Target: DUF4180 domain-containing protein

Target sequence: MEIKVDHKNGSKVAIIISDDIVINNVNDALDLLAVVHYDNGCEKMLVKKENINDDFFELKTGLAGEILQKYTNYHMKIAIVGEFEGYNSKSLNDFIYECNQGNNVFFKRTSAEALAELHGLKPV

Starting minibinder sequence: SERKEKIMKMINLAKELKFFNMPLDKIVGALQAMNEDDGLDEEIAEVLEEFAELAEAEDDEEKLEEIYQELIMALFQLYLESN

This is the structural model for those sequences.
């Protein structure tokens, strides 16, 4: 796992780069939060969908709810980058929509969109 | 028991979706889908349908909050009654 820090106007985003699952369970998510915050000085992260256990995207597992609530409570913003329009779950799509209306958790198709959101840039 | 575990997962899911400001009618819909996916429990289905109707009929946020709390209590009652 490698972390690159993206800088924009005093804002810092930790970009998580890996070929593997980085977030497999709640403990892995908290370990990642600690590395992003304490080792990289970031309060915002970008993670690719492929680096997250697919059970995260099954709401009934509780994995998404628990991880994302803990991140929000610890003031860690997160953007997840990938394709989300292919899911056949109304509740997951509703959850993604509601997260995107907030200020802490974002589901975006591209890294450029995710970085713009995390850095607080106005859509063009 | 499997039923107790299912109901507790439903309670936890409802609380998590509420934290992310999901509307009550959509929260109930998510629980209904979960009940159907894991082998339909008719007693749970009856409770969820009652709350789906209550959530649909109400527009007042304060009353919707009360209905949400009643949903959690109804699920917890089913949890306590399960073997």
């Amino acid at each position: 796992m490698e972390i690159k820090v993206d800088h924009k106007n005093g804002s810092k985003v930790a970009i998580i780069i890996s070929d593997d699952i980085v977030i497999n369970n709640v403990n892995d998510a908290l370990d990642l939060l600690a590395v992003v915050h304490y080792d990289n000085g970031c309060e915002k992260m970008l993670v690719k969908k492929e680096n997250i256990n697919d059970d995260f995207f099954e709401l009934k597992t509780g994995l998404a709810g628990e991880i994302l609530q803990k991140y929000t409570n610890y003031h860690m913003k997160i953007a997840i980058v990938g394709e989300f329009e292919g899911y056949n779950s109304k509740s997951l799509n509703d959850f993604i929509y509601e997260c995107n209306q907030g200020n802490n958790v974002f589901f975006k198709r591209t890294s450029a969109e995710a970085l713009a959101e995390l850095h607080g840039l106005k859509p063009v | 028991s499997e039923r107790k575990e299912k109901i507790m997962k439903m309670i936890n899911l409802a609380k998590e979706l509420k934290f992310f400001n999901m509307p009550l009618d959509k929260i109930v819909g998510a629980l209904q889908a979960m009940n159907e996916d894991d082998g339909l429990d008719e007693e749970i289905a009856e409770v969820l349908e009652e709350f789906a109707e209550l959530a649909e009929a109400e527009d007042d946020e304060e009353k919707l909050e009360e209905i949400y709390q009643e949903l959690i209590m109804a699920l917890f009652q089913l949890y306590l009654e399960s073997n």

All structures and binding outcomes here are predictions drawn from modelled interfaces, not measurements.

## Candidate 1: E16→A + F19→R

Introduced into the starting binder, E16→A + F19→R was predicted to impair binding severely. In the binder's first helix, E16 had rested against target G65, and F19 against target Q69 and T72. The variant could not be placed reliably. Loss of the aromatic packing was a plausible cause, although the pair did not separate the two effects. The starting design remained the template.

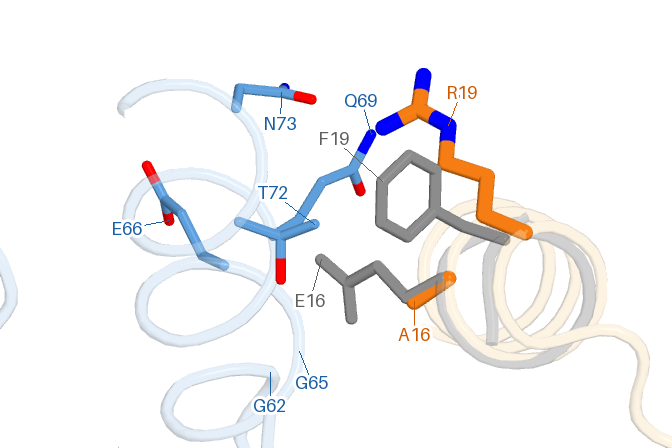
E16→A + F19→R overlaid on the template's pose, with old side chains in gray, new ones in orange and target residues, including G65, Q69 and T72, in blue. The close-ups each come from a single predicted structure, whose polar contacts are dashed; the description keeps to bonds found in a majority of the models.

## Candidate 2: P23→E + D37→Y

For P23→E + D37→Y, predicted binding moved sharply downward. Binder P23, in the loop after the first helix, had packed against target E98, while D37, in the binder's second helix, only grazed target K60. No dependable pose emerged. A carboxylate at position 23 may have repelled target E98, but a cost from the tyrosine could not be excluded. Neither substitution was kept.

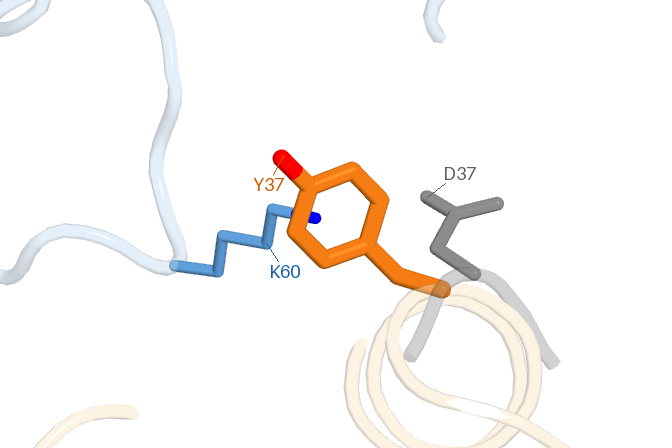
D37→Y overlaid on the template's pose, beside target K60.

## Candidate 3: F20→Y

With F20→Y, the binder's modelled hold loosened greatly. F20, in its first helix, had nestled among target L68, Q69, F95 and C99, and the tyrosine variant lacked a well-defined bound position. Tyrosine adds only a hydroxyl, which suggested that this largely nonpolar pocket tolerated extra polarity poorly. The template retained F20.

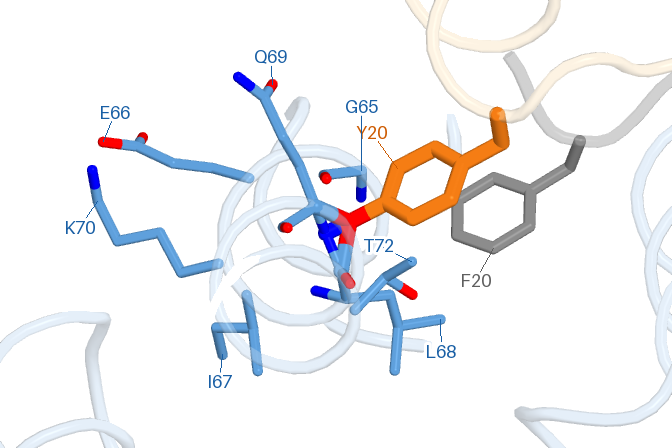
F20→Y with the target stretch that includes G65, L68, Q69 and T72.

## Candidate 4: A33→E

Set against the template, A33→E gave the variant a large advantage in predicted binding. A33, in the binder's second helix, had made no persistent contact. The glutamate hydrogen-bonded to target S89 and S91 and to the backbone of K90 and S91, and also packed against S91. Binder D37 additionally settled against target K60. Serine hydroxyls and backbone amides near the start of a helix are good partners for a carboxylate, which probably explained the gain. This candidate became the template.

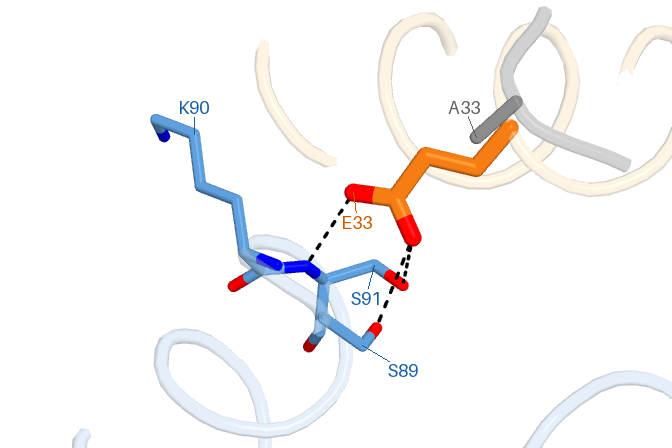
A33→E with target S89, K90 and S91.

## Candidate 5: L13→K + K26→D

L13→K + K26→D registered a steep fall in predicted affinity. Binder L13, in the first helix, had packed against target L59. Binder K26, in the second, had lain against target D94 and formed a salt bridge with E98. The variant had no credible docking arrangement. Either a charge in the hydrophobic contact or an acid facing two acids could have been responsible, and the pair was dropped.

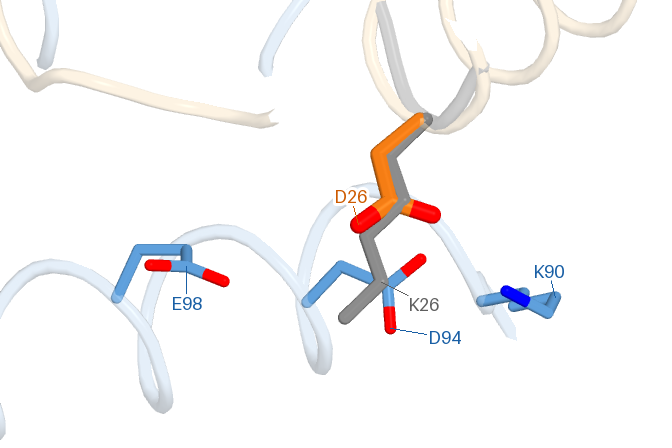
K26→D overlaid on the template's pose, with target K90, D94 and E98.

## Candidate 6: K9→R + E16→Q

Carrying K9→R + E16→Q in its first helix, the binder was predicted to attach more firmly. Q16 preserved the packing against target G65 and added a hydrogen bond to the backbone of target G62. R9 just brushed target K60, where K9 had made no lasting contact, and binder D37 gained a salt bridge to the same lysine. An amide can donate a hydrogen bond to a backbone carbonyl, unlike a carboxylate, but neither substitution was tested alone. Both entered the template.

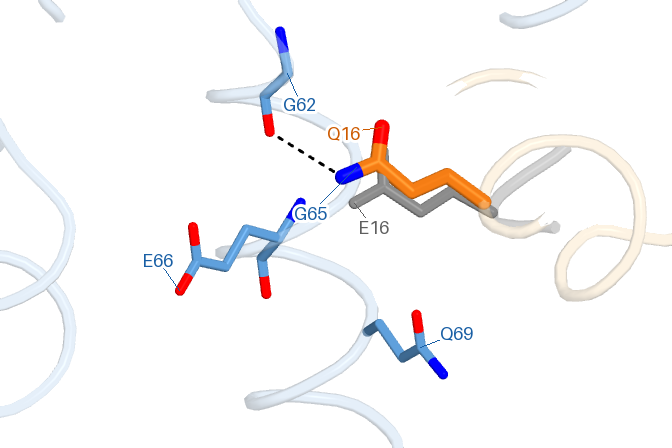
E16→Q with target G62, G65, E66 and Q69.

## Candidate 7: F19→S

When introduced into this template, F19→S impaired predicted binding. The serine formed a hydrogen bond to target Q69 but gave up the ring's packing against Q69 and T72. A small polar group apparently could not replace broad contact with this target helix, and F19 stayed.

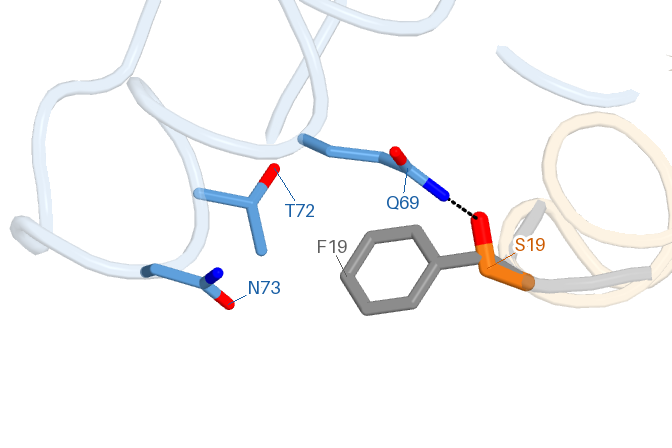
F19→S with target Q69, T72 and N73.

## Candidate 8: D37→W + D38→E

For D37→W + D38→E, predicted binding showed no clear shift. Both aspartates, in the binder's second helix, had formed salt bridges with target K60. In their place, W37 packed against target S89 and E38 against K60, while binder R9 gained a hydrogen bond to the K60 backbone. The new contacts may have offset the lost charge pairs, or those pairs may have contributed little. The template was unchanged.

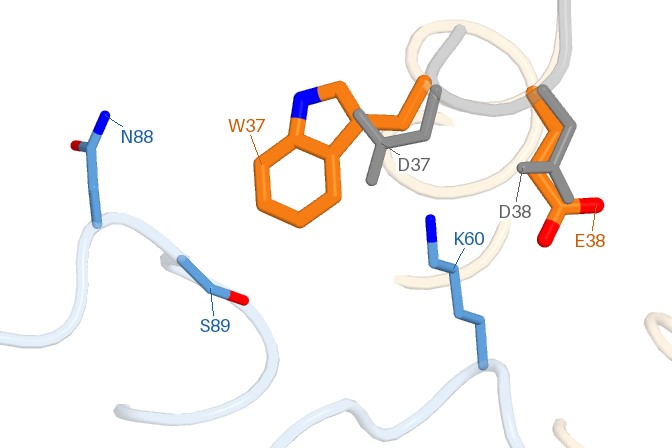
D37→W + D38→E with target K60, N88 and S89.

## Candidate 9: D37→E

With D37→E, the binder's computed hold was essentially unchanged. The longer acid maintained the salt bridge to target K60, and the packing of binder E33 shifted from target S91 to S89. The flexible lysine seemed to accommodate either length of side chain. The substitution was not carried forward.

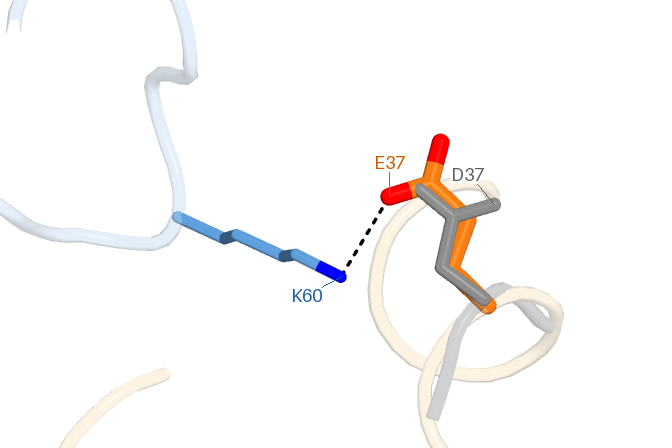
D37→E with target K60.

## Candidate 10: P23→Y

Comparing P23→Y with the template, the predicted advantage lay with the template. The proline had rested against target E98, whereas the tyrosine found no stable partner. Binder M22 picked up contact with E98, but binder K26 lost its salt bridge to that residue and binder F20 lost contact with target C99. Proline's rigidity may have held the loop in a shape that positioned the flanking side chains. P23 was retained.

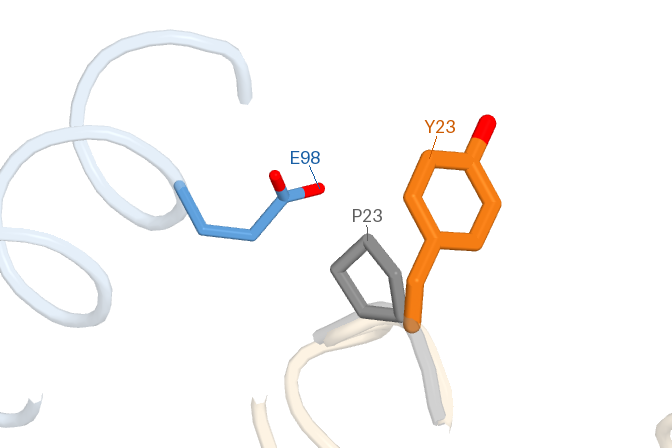
P23→Y with target E98.

## Candidate 11: Q16→Y + E33→H

Q16→Y + E33→H registered a large drop in predicted affinity. Y16 still packed against target G65 but lacked the hydrogen bond to G62. H33 only skimmed target S91, forfeiting the hydrogen bonds to S89, K90 and S91. Salt bridges from binder K26 to target E98 and from binder D37 to target K60 also disappeared. These polar losses probably explained the decline, although it could not be apportioned between the substitutions. Neither was kept.

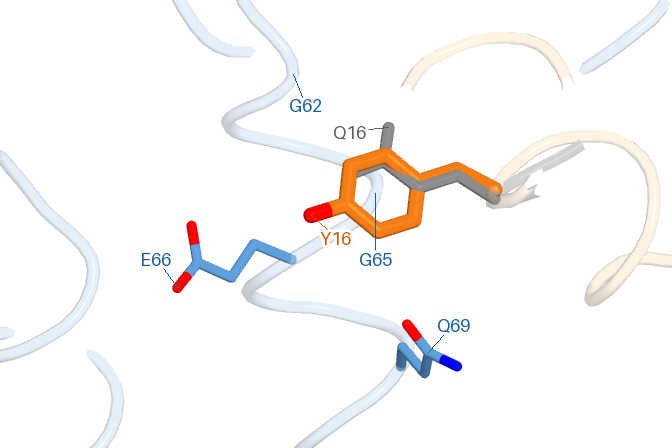
Q16→Y with target G62, G65, E66 and Q69.

## Candidate 12: F20→D

Carrying F20→D, the binder was expected to attach far less firmly. The ring that had packed among target L68, Q69, F95 and C99 gave way to a short acid, and no reliable complex resulted. As with tyrosine, the pocket appeared to disfavor a polar group, here compounded by charge and lost bulk. F20 remained in the template.

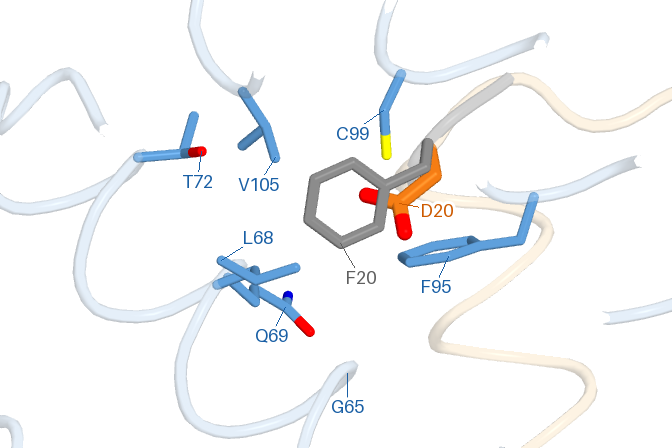
F20→D overlaid on the template's pose, with target residues including L68, Q69, F95 and C99.

## Candidate 13: N21→R

Introducing N21→R into the binder's loop had no appreciable effect on predicted binding. Asparagine and arginine each made only glancing contact with target E98. The added positive charge formed no salt bridge, presumably because this position lay at the margin of the interface, and it was not adopted.

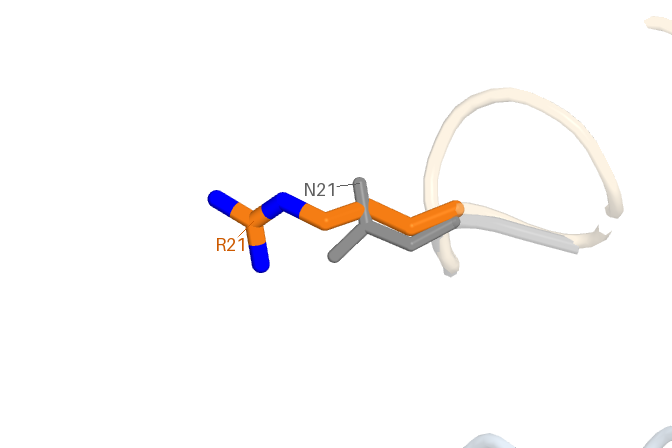
N21→R, with no target residue near enough to be drawn.

## Candidate 14: M34→D

For M34→D, predicted binding stayed about level. At this position in the binder's second helix, both side chains packed against target K60, and the aspartate gained no salt bridge. Binder E33 again shifted its packing from target S91 to S89. Methionine's hydrophobic bulk seemed dispensable, but with no gain the template kept M34.

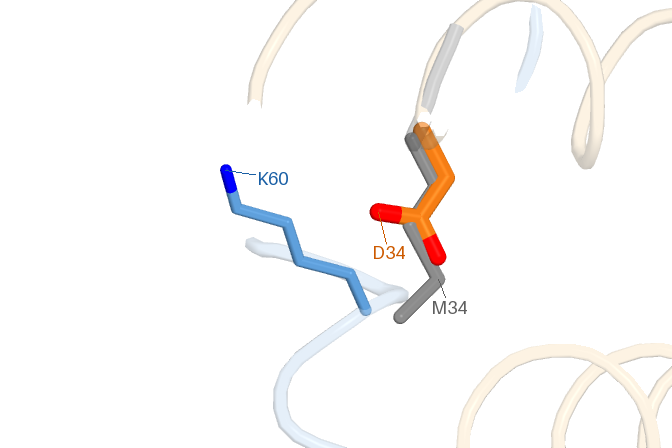
M34→D with target K60.

## Candidate 15: F19→R

With F19→R alone, the binder's modelled hold loosened drastically. The phenylalanine had covered target Q69 and T72, whereas the arginine variant could not be positioned with confidence. This substitution could therefore have sufficed to explain candidate 1. Together with the serine result, it suggested that this surface preferred a nonpolar ring to a polar or charged side chain. The template was retained.

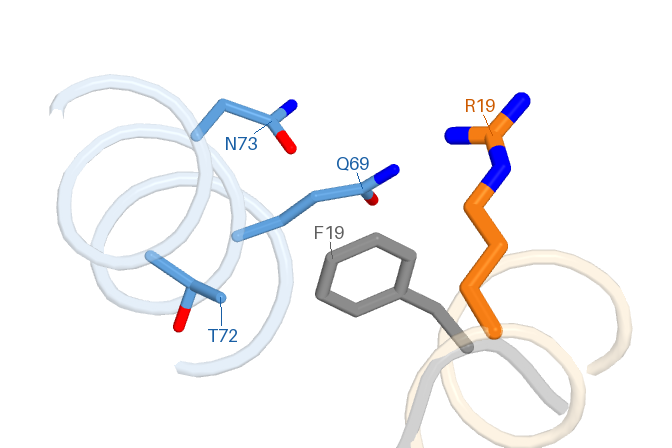
F19→R overlaid on the template's pose, with target Q69, T72 and N73.

## Candidate 16: K26→E

Between K26→E and the template, predicted binding strongly favored the template. The lysine had packed against target D94 and paired with E98, and reversing its charge left no convincing pose. Repulsion from these acids was the likely cause, and may also have acted on the aspartate in candidate 5. K26 was kept.

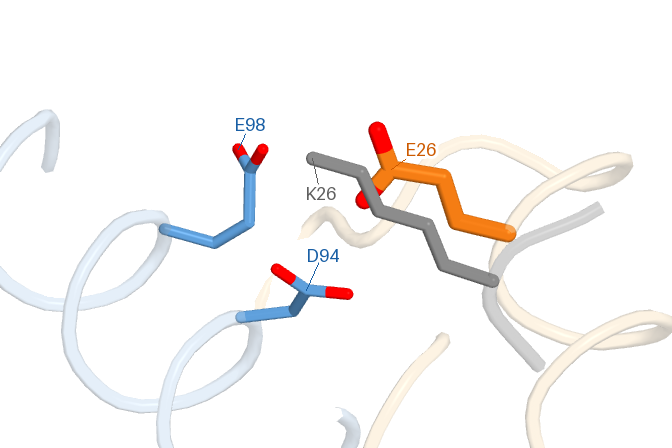
K26→E with target D94 and E98.

## Final design and target preferences

The best design overall was candidate 6, which carried K9→R + E16→Q + A33→E. Its interface was modelled with confidence, and its predicted binding was far better than that of the starting binder.

Final sequence: SERKEKIMRMINLAKQLKFFNMPLDKIVGALQEMNEDDGLDEEIAEVLEEFAELAEAEDDEEKLEEIYQELIMALFQLYLESN

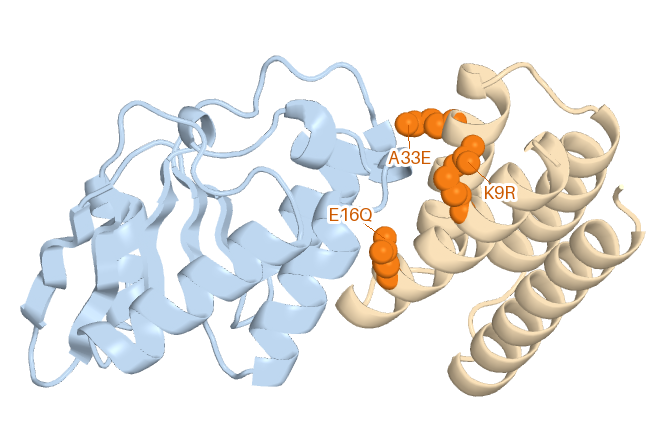
The whole final complex, with the target in pale blue, the binder in pale orange and the side chains that differ from the start as orange spheres.

The predictions favored a nonpolar face on the binder's first helix, with phenylalanine at position 20 among target L68, Q69, F95 and C99, and another at position 19 over target Q69 and T72. Binder L13, L17 and M22 extended the packing to target L59, F95 and D94, although none was varied alone.

Around this core, they favored glutamate at binder position 33 for hydrogen bonds to target S89–S91, lysine at 26 facing target D94 and E98, and proline at 23 in the loop. Glutamine at 16, which reached the backbone of target G62, was favored in combination with arginine at 9. Binder positions 21, 34, 37 and 38 tolerated some variation without benefit.

By these predictions, the changes to avoid were polar or charged replacements at binder positions 19 and 20, including even tyrosine at 20, an acid at 26, loss of the proline at 23 and, probably, loss of the carboxylate at 33.